# Minibinder variants against an anaerobic ribonucleotide reductase activase

The target was the anaerobic ribonucleoside-triphosphate reductase activating protein from Pseudomonadota, or possibly one domain of it.

Target sequence: MQKLRYLHEEVVWIEVPGEVSLAYQFTGCPLRCKGCHSADTWKLGTGKQLSPDYFRQRLVQYQNLITCVLFMGGEWQSEQLLPYLRLAQEANLKTCLYTGLEKEEVPTELLPYLDYLKVGPWIAELGGLDNPNTNQRFIDQRTGAVLNHLFY

Starting minibinder, 94 residues: MPWREAERDYRVGDSLLRVRGSFRVEDGNLILRVTRLQYPDPSGRLVEVPYRLPDVIESVRKFFYAIIRYVKENAEEFGVKAEDVQIQDRYANL

Modelled complex:
Amino acid sequence: MQKLRYLHEEVVWIEVPGEVSLAYQFTGCPLRCKGCHSADTWKLGTGKQLSPDYFRQRLVQYQNLITCVLFMGGEWQSEQLLPYLRLAQEANLKTCLYTGLEKEEVPTELLPYLDYLKVGPWIAELGGLDNPNTNQRFIDQRTGAVLNHLFY
Amino acid sequence: MPWREAERDYRVGDSLLRVRGSFRVEDGNLILRVTRLQYPDPSGRLVEVPYRLPDVIESVRKFFYAIIRYVKENAEEFGVKAEDVQIQDRYANL
């Protein structure tokens, strides 16, 4: 079973409204959307391997800055992703998943551990969350509210 | 492209939060950073602030959206098309 690998680890401020997030952009995405701005993530085996000990250390290092952990992808390895969602919650951090899947396709075992969820494949003609016509949805999982209006 | 500096004040309660940051466009990516967060005290002195307060987080988000709009409105100056700008907002050392 391939371990989770990430290309980027960054602190971000706009991707999860109301949160400061430590974001991981995982590699090996099977969707390969046309015109995707994350095409460099399609190559399997690229990036750094994520480990629980490293992740815990980074959460401690960022404990006075971040309020949330954002996983961009990784749901195709849901058994590998789930422990990191639990670790984030144990650190009293919110969690968010960005996926190209439709909501109904998201592995159900992940859902109880997500505070926010962004769904919908990249479709270049419809743009991203900053476009009111996008097929993508950013969802507050506790309320079910669609929060796309916070990206305009 | 070189880093450009930006600064704005945002009302937070009865105080003003000063947000300083920098941005640049590199290969179609707009890179955004917060470099300093300060409250001026009533005497005009600047006091460092905790960043995790909800009003601070919202102010930084507004600050970044102001930069994003500026770059998109002036996209030719940055050698990009507005619709192609990819945003990378990064924590800078606070």
């Amino acid at each position: 079973m391939q371990k989770l690998r990430y290309l980027h680890e960054e602190v971000v401020w706009i991707e999860v409204p109301g949160e400061v997030s430590l974001a991981y952009q995982f590699t090996g995405c099977p969707l390969r959307c046309k015109g995707c701005h994350s095409a460099d993530t399609w190559k399997l085996g690229t990036g750094k391997q994520l480990s629980p000990d490293y992740f815990r250390q980074r959460l401690v290092q960022y404990q006075n800055l971040i309020t949330c952990v954002l996983f961009m992808g990784g749901e195709w390895q849901s058994e590998q992703l789930l422990p990191y969602l639990r670790l984030a919650q144990e650190a009293n951090l919110k969690t968010c998943l960005y996926t190209g899947l439709e909501k109904e396709e998201v592995p159900t075992e992940l859902l109880p551990y997500l505070d926010y969820l962004k769904v919908g494949p990249w479709i270049a003609e419809l743009g991203g969350l900053d476009n009111p016509n996008t097929n993508q949805r950013f969802i507050d999982q506790r309320t079910g509210a669609v929060l796309n209006h916070l990206f305009y | 492209m070189p880093w450009r500096e930006a600064e704005r004040d945002y009302r937070v309660g009865d105080s003003l939060l000063r947000v300083r940051g920098s941005f640049r466009v590199e290969d179609g990516n707009l890179i955004l950073r917060v470099t300093r967060l300060q409250y001026p005290d009533p005497s005009g002195r600047l006091v460092e602030v905790p960043y995790r307060l909800p009003d601070v987080i919202e102010s930084v988000r507004k600050f970044f959206y102001a930069i994003i709009r500026y770059v998109k409105e002036n996209a030719e100056e940055f050698g990009v098309k507005a619709e192609d700008v990819q945003i990378q907002d990064r924590y800078a050392n606070l």

The site comprised a target strand at E10 to V12, the following loop from W13 to V20, and a second loop around L65, with D130, L150 and F151 nearby. The binder faced it mainly with its first helix, its fourth strand and a loop. All structures and binding effects described here were computed, not measured.

## The helix and its neighbors

The first step combined Y51->L, R61->Y and Q86->A, and the predicted interaction with the target suffered badly. In the start, binder Y51 lay against target W13 and L65, and binder Q86 hydrogen-bonded to target H37. Binder R61 touched target I14 and P17 and hydrogen-bonded to the backbone of I14 and L150. The variant could not be placed reliably, and no single change could be blamed.

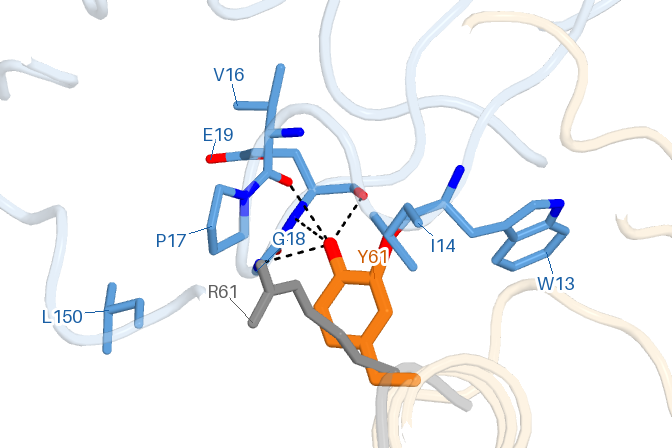
R61->Y near target I14, P17 and L150, with the old side chain gray, the new one orange and target residues blue. In every panel, a dashed line is a polar contact in that particular model; the text follows the consensus of the predictions, so the two can differ.

Next, Y65->E was a large downgrade to modeled binding. The tyrosine had rested on target I14 and F151, and the variant found no convincing pose. A carboxylate was probably a poor partner for that nonpolar patch, and the start remained the running best.

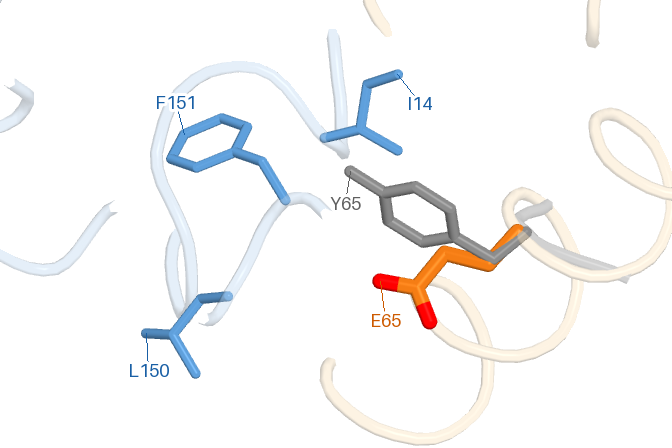
Y65->E, overlaid on the earlier pose, beside target I14, L150 and F151.

## The fourth strand and the helix face

The modeled complex suggested that Y91->T greatly tightened binding. The tyrosine had leaned on target V11 and L65. Threonine kept the V11 contact, paired backbone to backbone with it, and hydrogen-bonded to target W13, while binder L94 settled against target L65. A small, beta-branched residue favors strand geometry and plausibly let the two backbones approach. This variant became the running best.

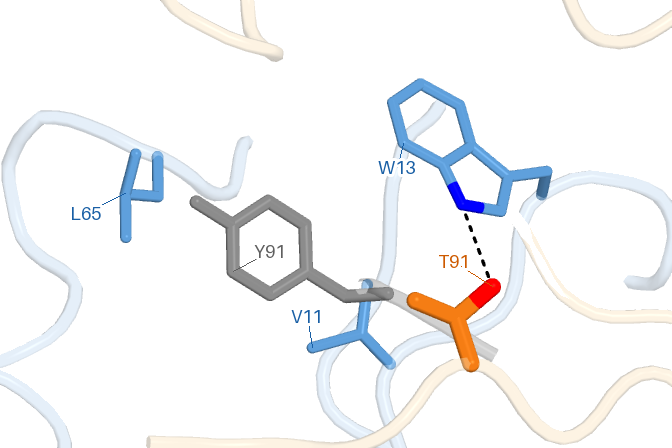
Y91->T with target V11, W13 and L65.

What I57->Q, V60->Y and Q86->M together did to predicted binding was weaken it sharply. Binder I57 had covered target G18, E19 and V20, while binder V60 and Q86 had touched target W13 and H37, respectively. No dependable pose emerged. Added polarity or bulk on the helix may have spoiled the fit, but the effects were not separated.

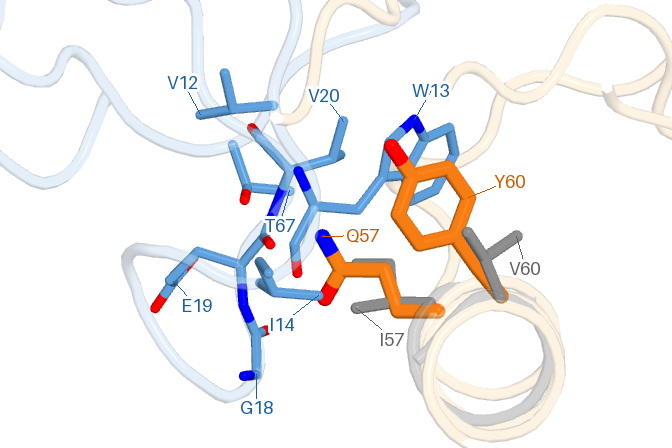
I57->Q and V60->Y, overlaid on the earlier pose, near target W13, G18, E19 and V20.

The computed effect of A92->K was strongly detrimental. This alanine, in the loop just past the binder's strand, only grazed target E10. Lysine might have been expected to pair with that glutamate, yet the complex became uncertain, and the contacts did not explain why.

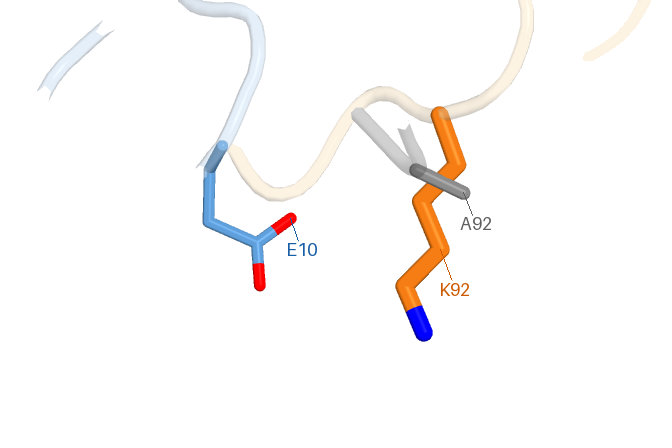
A92->K, overlaid on the earlier pose, beside target E10.

By the model's reckoning, the variant with L32->A, I68->K and R90->Y was a much stronger binder than the running best. Binder position 32 had no steady target contact before or after, and position 90 lay against target E10 with either side chain. On the helix, K68 formed a salt bridge to target D130, where isoleucine had made no lasting contact. Binder Q86 also gained a hydrogen bond to D130, while binder K72 lost its salt bridge there. Binder Y51 left target W13, and binder I87 drew back from target I14.

The reorganization around target D130 was a plausible source of the gain, though no change was tested alone. All three were carried forward alongside T91.

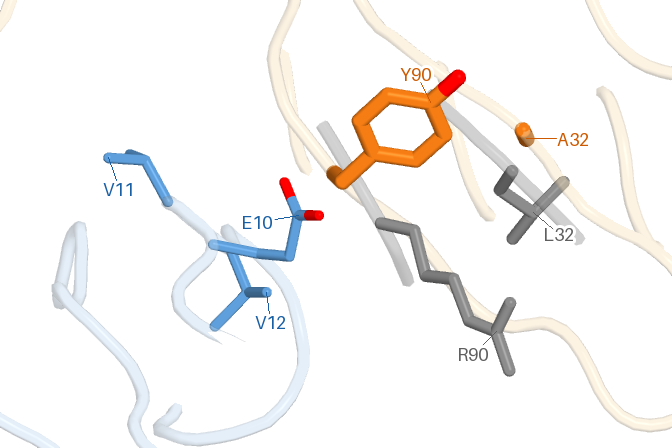
R90->Y and L32->A, with target E10, V11 and V12.

## Along the target backbone from E10 to P17

With R61->Y alone, the predicted interaction suffered severely, and the binder had no well-defined placement. Arginine can donate hydrogen bonds to several carbonyls at once, and tyrosine probably could not span the backbone of target I14 and L150 in the same way.

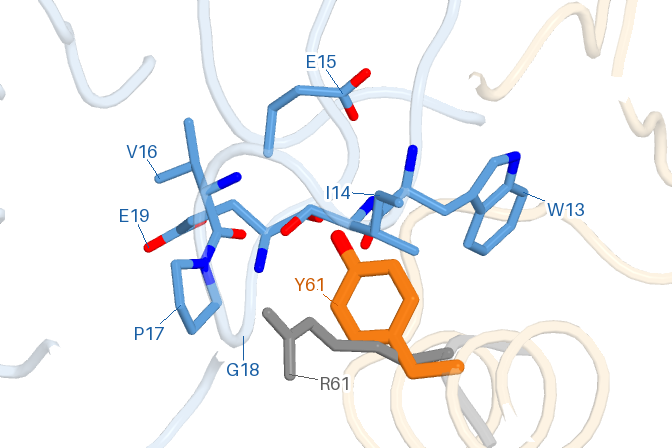
R61->Y, overlaid on the earlier pose, against the target loop from W13 to E19.

The combination of P42->E, D89->N and T91->F amounted to a major downgrade in computed binding. Binder loop position 42 made no steady contact either way. N89 kept the aspartate's hydrogen bond to the backbone of target W13 but lost its packing against V12 and I14. F91 touched target W13, giving up threonine's hydrogen bonds to it and to V11. Binder Q86 and Y90 also let go of target D130 and E10, respectively. The strand seemed to have loosened, with no one change clearly responsible.

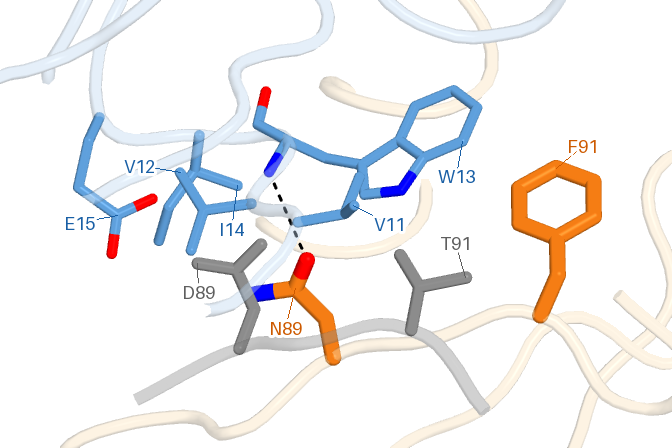
D89->N and T91->F along target V11 to E15.

Modeling suggested that T91->Q loosened binding greatly relative to the running best. Glutamine preserved the backbone pairing and packing with target V11 and the hydrogen bond to W13, and binder D89 even gained a bond to the backbone of target I14. What disappeared was an additional hydrogen bond that the threonine side chain made to the V11 backbone in the running best. That bond and beta branching may both have mattered, although the contact differences were small for so large a loss.

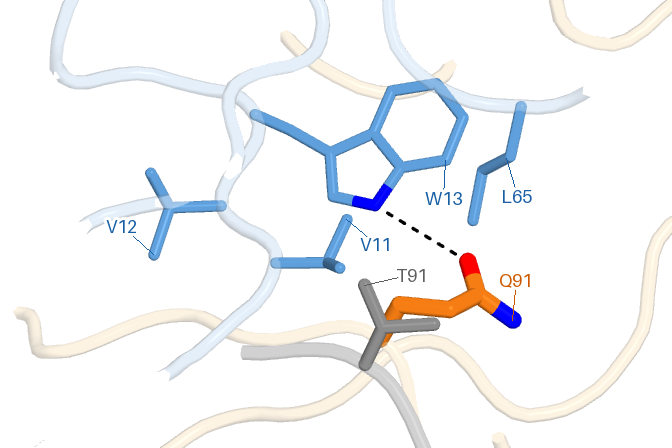
T91->Q with target V11, V12, W13 and L65.

What Y90->E did to expected binding was weaken it drastically. The ring had lain against target E10, and the variant could not be docked with confidence. Repulsion between the two glutamates was a reasonable explanation, since both arginine and tyrosine had been accommodated there.

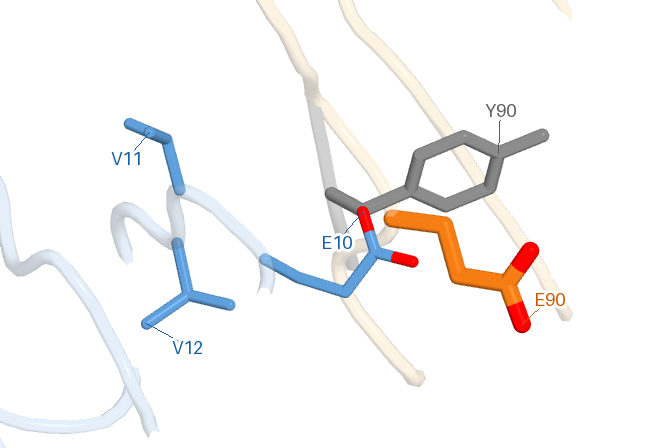
Y90->E, overlaid on the earlier pose, near target E10, V11 and V12.

The predicted effect of I87->E was also highly detrimental, leaving no trustworthy pose. This strand residue only brushed target I14, so lost contact explained little. Glutamate may have put a charge in nonpolar surroundings or disturbed the binder's own fold.

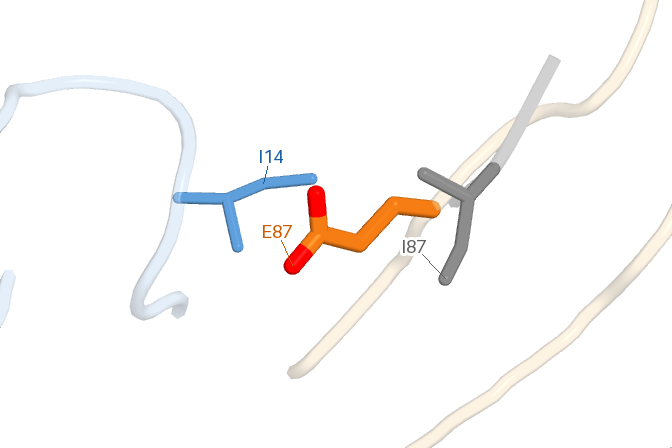
I87->E, overlaid on the earlier pose, beside target I14.

By the model's estimate, the reversion T91->Y gave a far weaker binder than the running best. Threonine's bonds to target V11 and W13 vanished, and tyrosine held no steady contact in their place. Binder V34, on the third strand, also lost its packing against target W13. This mirrored the earlier exchange and again suggested that a large ring obstructed strand pairing.

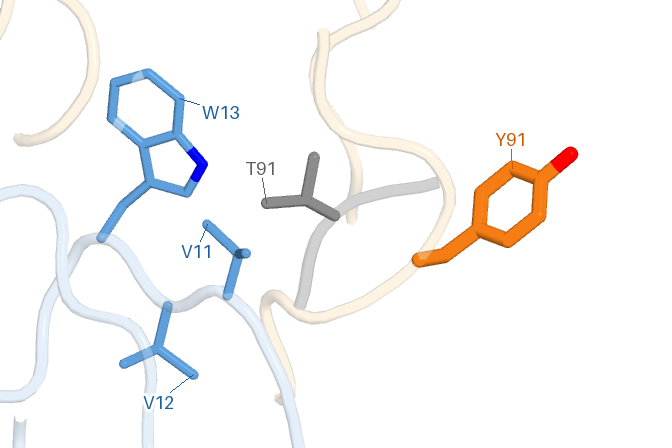
T91->Y with target V11, V12 and W13.

## Around target W13 and I14

With R61->M, the modeled interaction suffered heavily, and no clear binding mode remained. Methionine is long and flexible like arginine but has no side-chain donors for the backbone of target I14 and L150. Nonpolar contact with target I14 and P17 was apparently not enough.

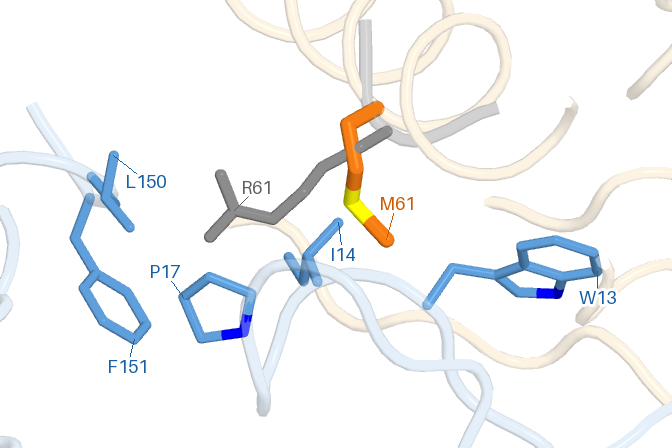
R61->M, overlaid on the earlier pose, near target I14, P17 and L150.

The step combining V34->Y, V60->L and T91->Y was a steep downgrade to predicted binding. Both binder valines had sat against target W13, to which binder T91 hydrogen-bonded, and the variant had no reliable pose. Crowding was possible, but T91->Y had been very costly alone, so this said little about the valines.

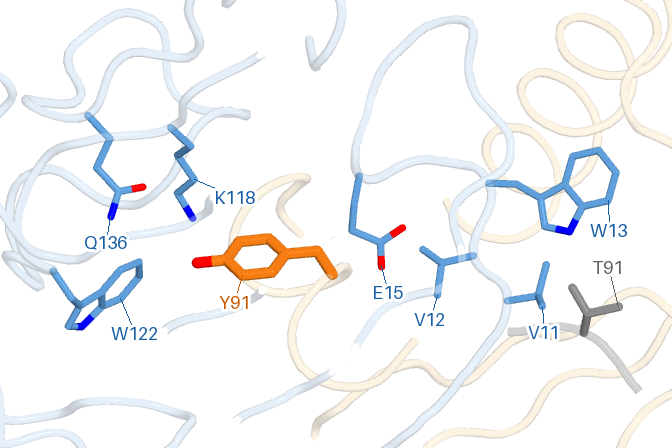
T91->Y, overlaid on the earlier pose, with target V11, V12, W13 and nearby residues.

The computed complex indicated that D89->G loosened binding considerably. Aspartate had fitted against target V12 and I14 and bonded to the W13 backbone, despite the like charge of target E15 nearby. Glycine offered only a main-chain hydrogen bond to W13. New packing of binder I87 on target I14, and of binder Y90 on target V12, did not compensate. Losing the side chain and making the strand more flexible could both have contributed.

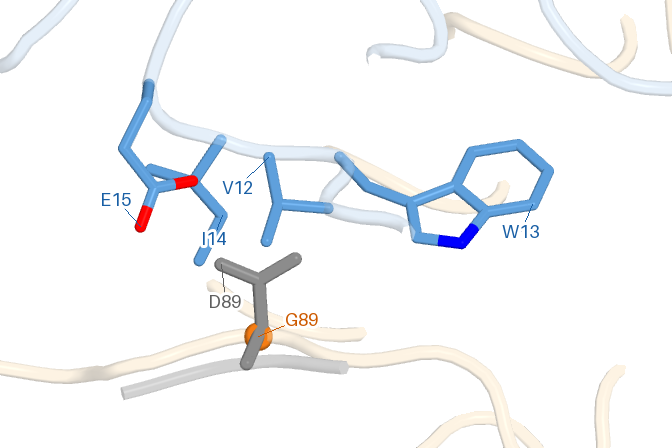
D89->G with target V12, W13, I14 and E15.

What R61->W did to modeled binding was weaken it greatly, with no credible placement of the binder. A rigid indole with a single donor probably could not reproduce arginine's reach to the backbone of both target I14 and L150, consistent with tyrosine and methionine here.

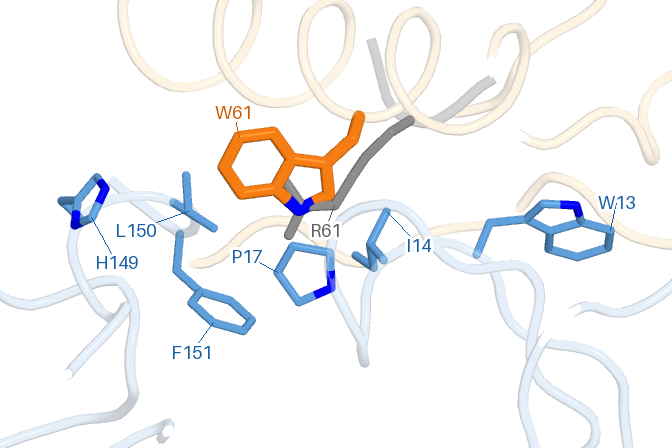
R61->W near target I14, P17, L150 and F151.

The joint effect of I57->L, F64->L and D89->V on predicted binding was very unfavorable. These changes altered the branching against target G18 to V20, removed a helix ring from target W13 and I14, and eliminated the carboxylate that bonded to the W13 backbone. The pose was uncertain, and the loss could not be apportioned.

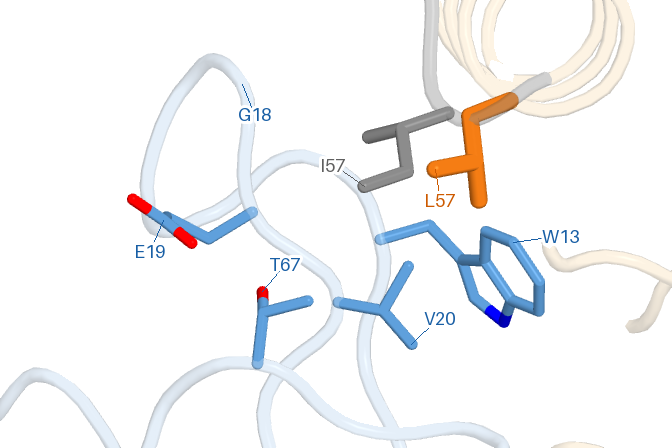
I57->L with target W13, G18, E19, V20 and T67.

The model rated the variant with Y51->G, D89->I and Y90->F a much weaker binder than the running best. In the binder's loop, tyrosine had rested on target L65, whereas glycine only skimmed W13, V20 and L65. Binder position 89 moved from target V12 and I14 to E10, and position 90 from E10 to I14. Binder T91 lost its backbone pairing with target V11, and binder V34 left target W13. The strand appeared to have been repositioned. A new hydrogen bond from binder Y65 to the backbone of target F151, and packing of binder I87 on target I14, did not make up the loss.

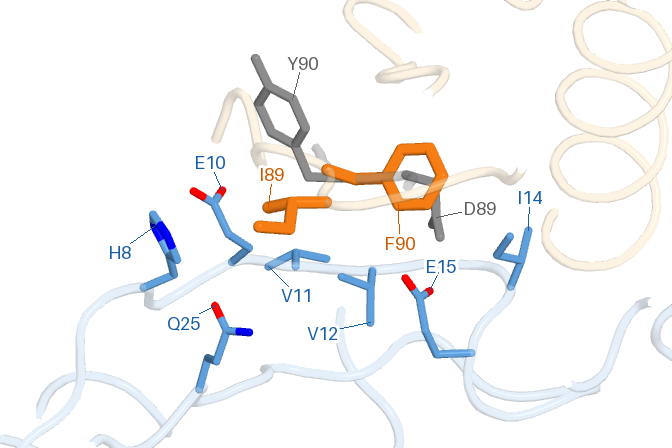
D89->I and Y90->F, with the old binder overlaid on the new pose, near target E10, V11, V12 and I14.

## The interface as a whole

The best design overall carried L32->A, I68->K, R90->Y and Y91->T. It was predicted to bind far better than the start, with a confidently modeled interface.

Final sequence: MPWREAERDYRVGDSLLRVRGSFRVEDGNLIARVTRLQYPDPSGRLVEVPYRLPDVIESVRKFFYAIKRYVKENAEEFGVKAEDVQIQDYTANL

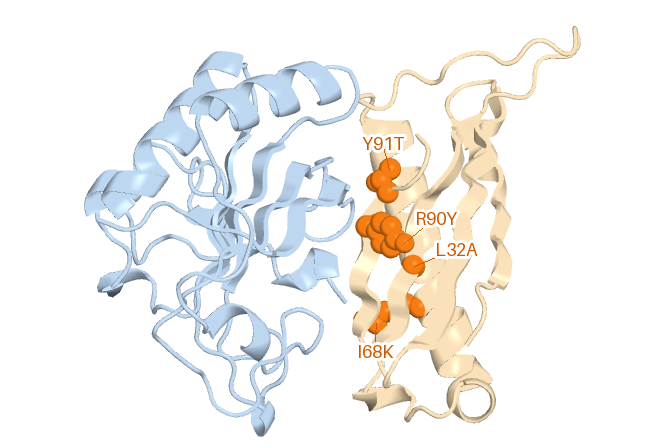
The whole final complex, with the target pale blue, the binder pale orange and the side chains that differ from the start as orange spheres.

The predictions favored a binder strand paired with target V11, carrying a small, hydrogen-bonding threonine at 91, aspartate at 89 to engage the target W13 backbone, and tyrosine at 90 against target E10. On the helix they favored arginine at 61 to bridge the backbone of target I14 and L150. The best design also met target D130 with K68 and Q86, and surrounded the target's W13 to V20 loop with nonpolar V34, I57, V60 and F64. Its Y51 and R52 held the loop around target L65, though none of these supporting positions was tested alone.

The predictions disfavored larger side chains at binder position 91, aromatics or methionine at 61, glycine at 89, lysine at 92, and glutamate at 65, 87 or 90.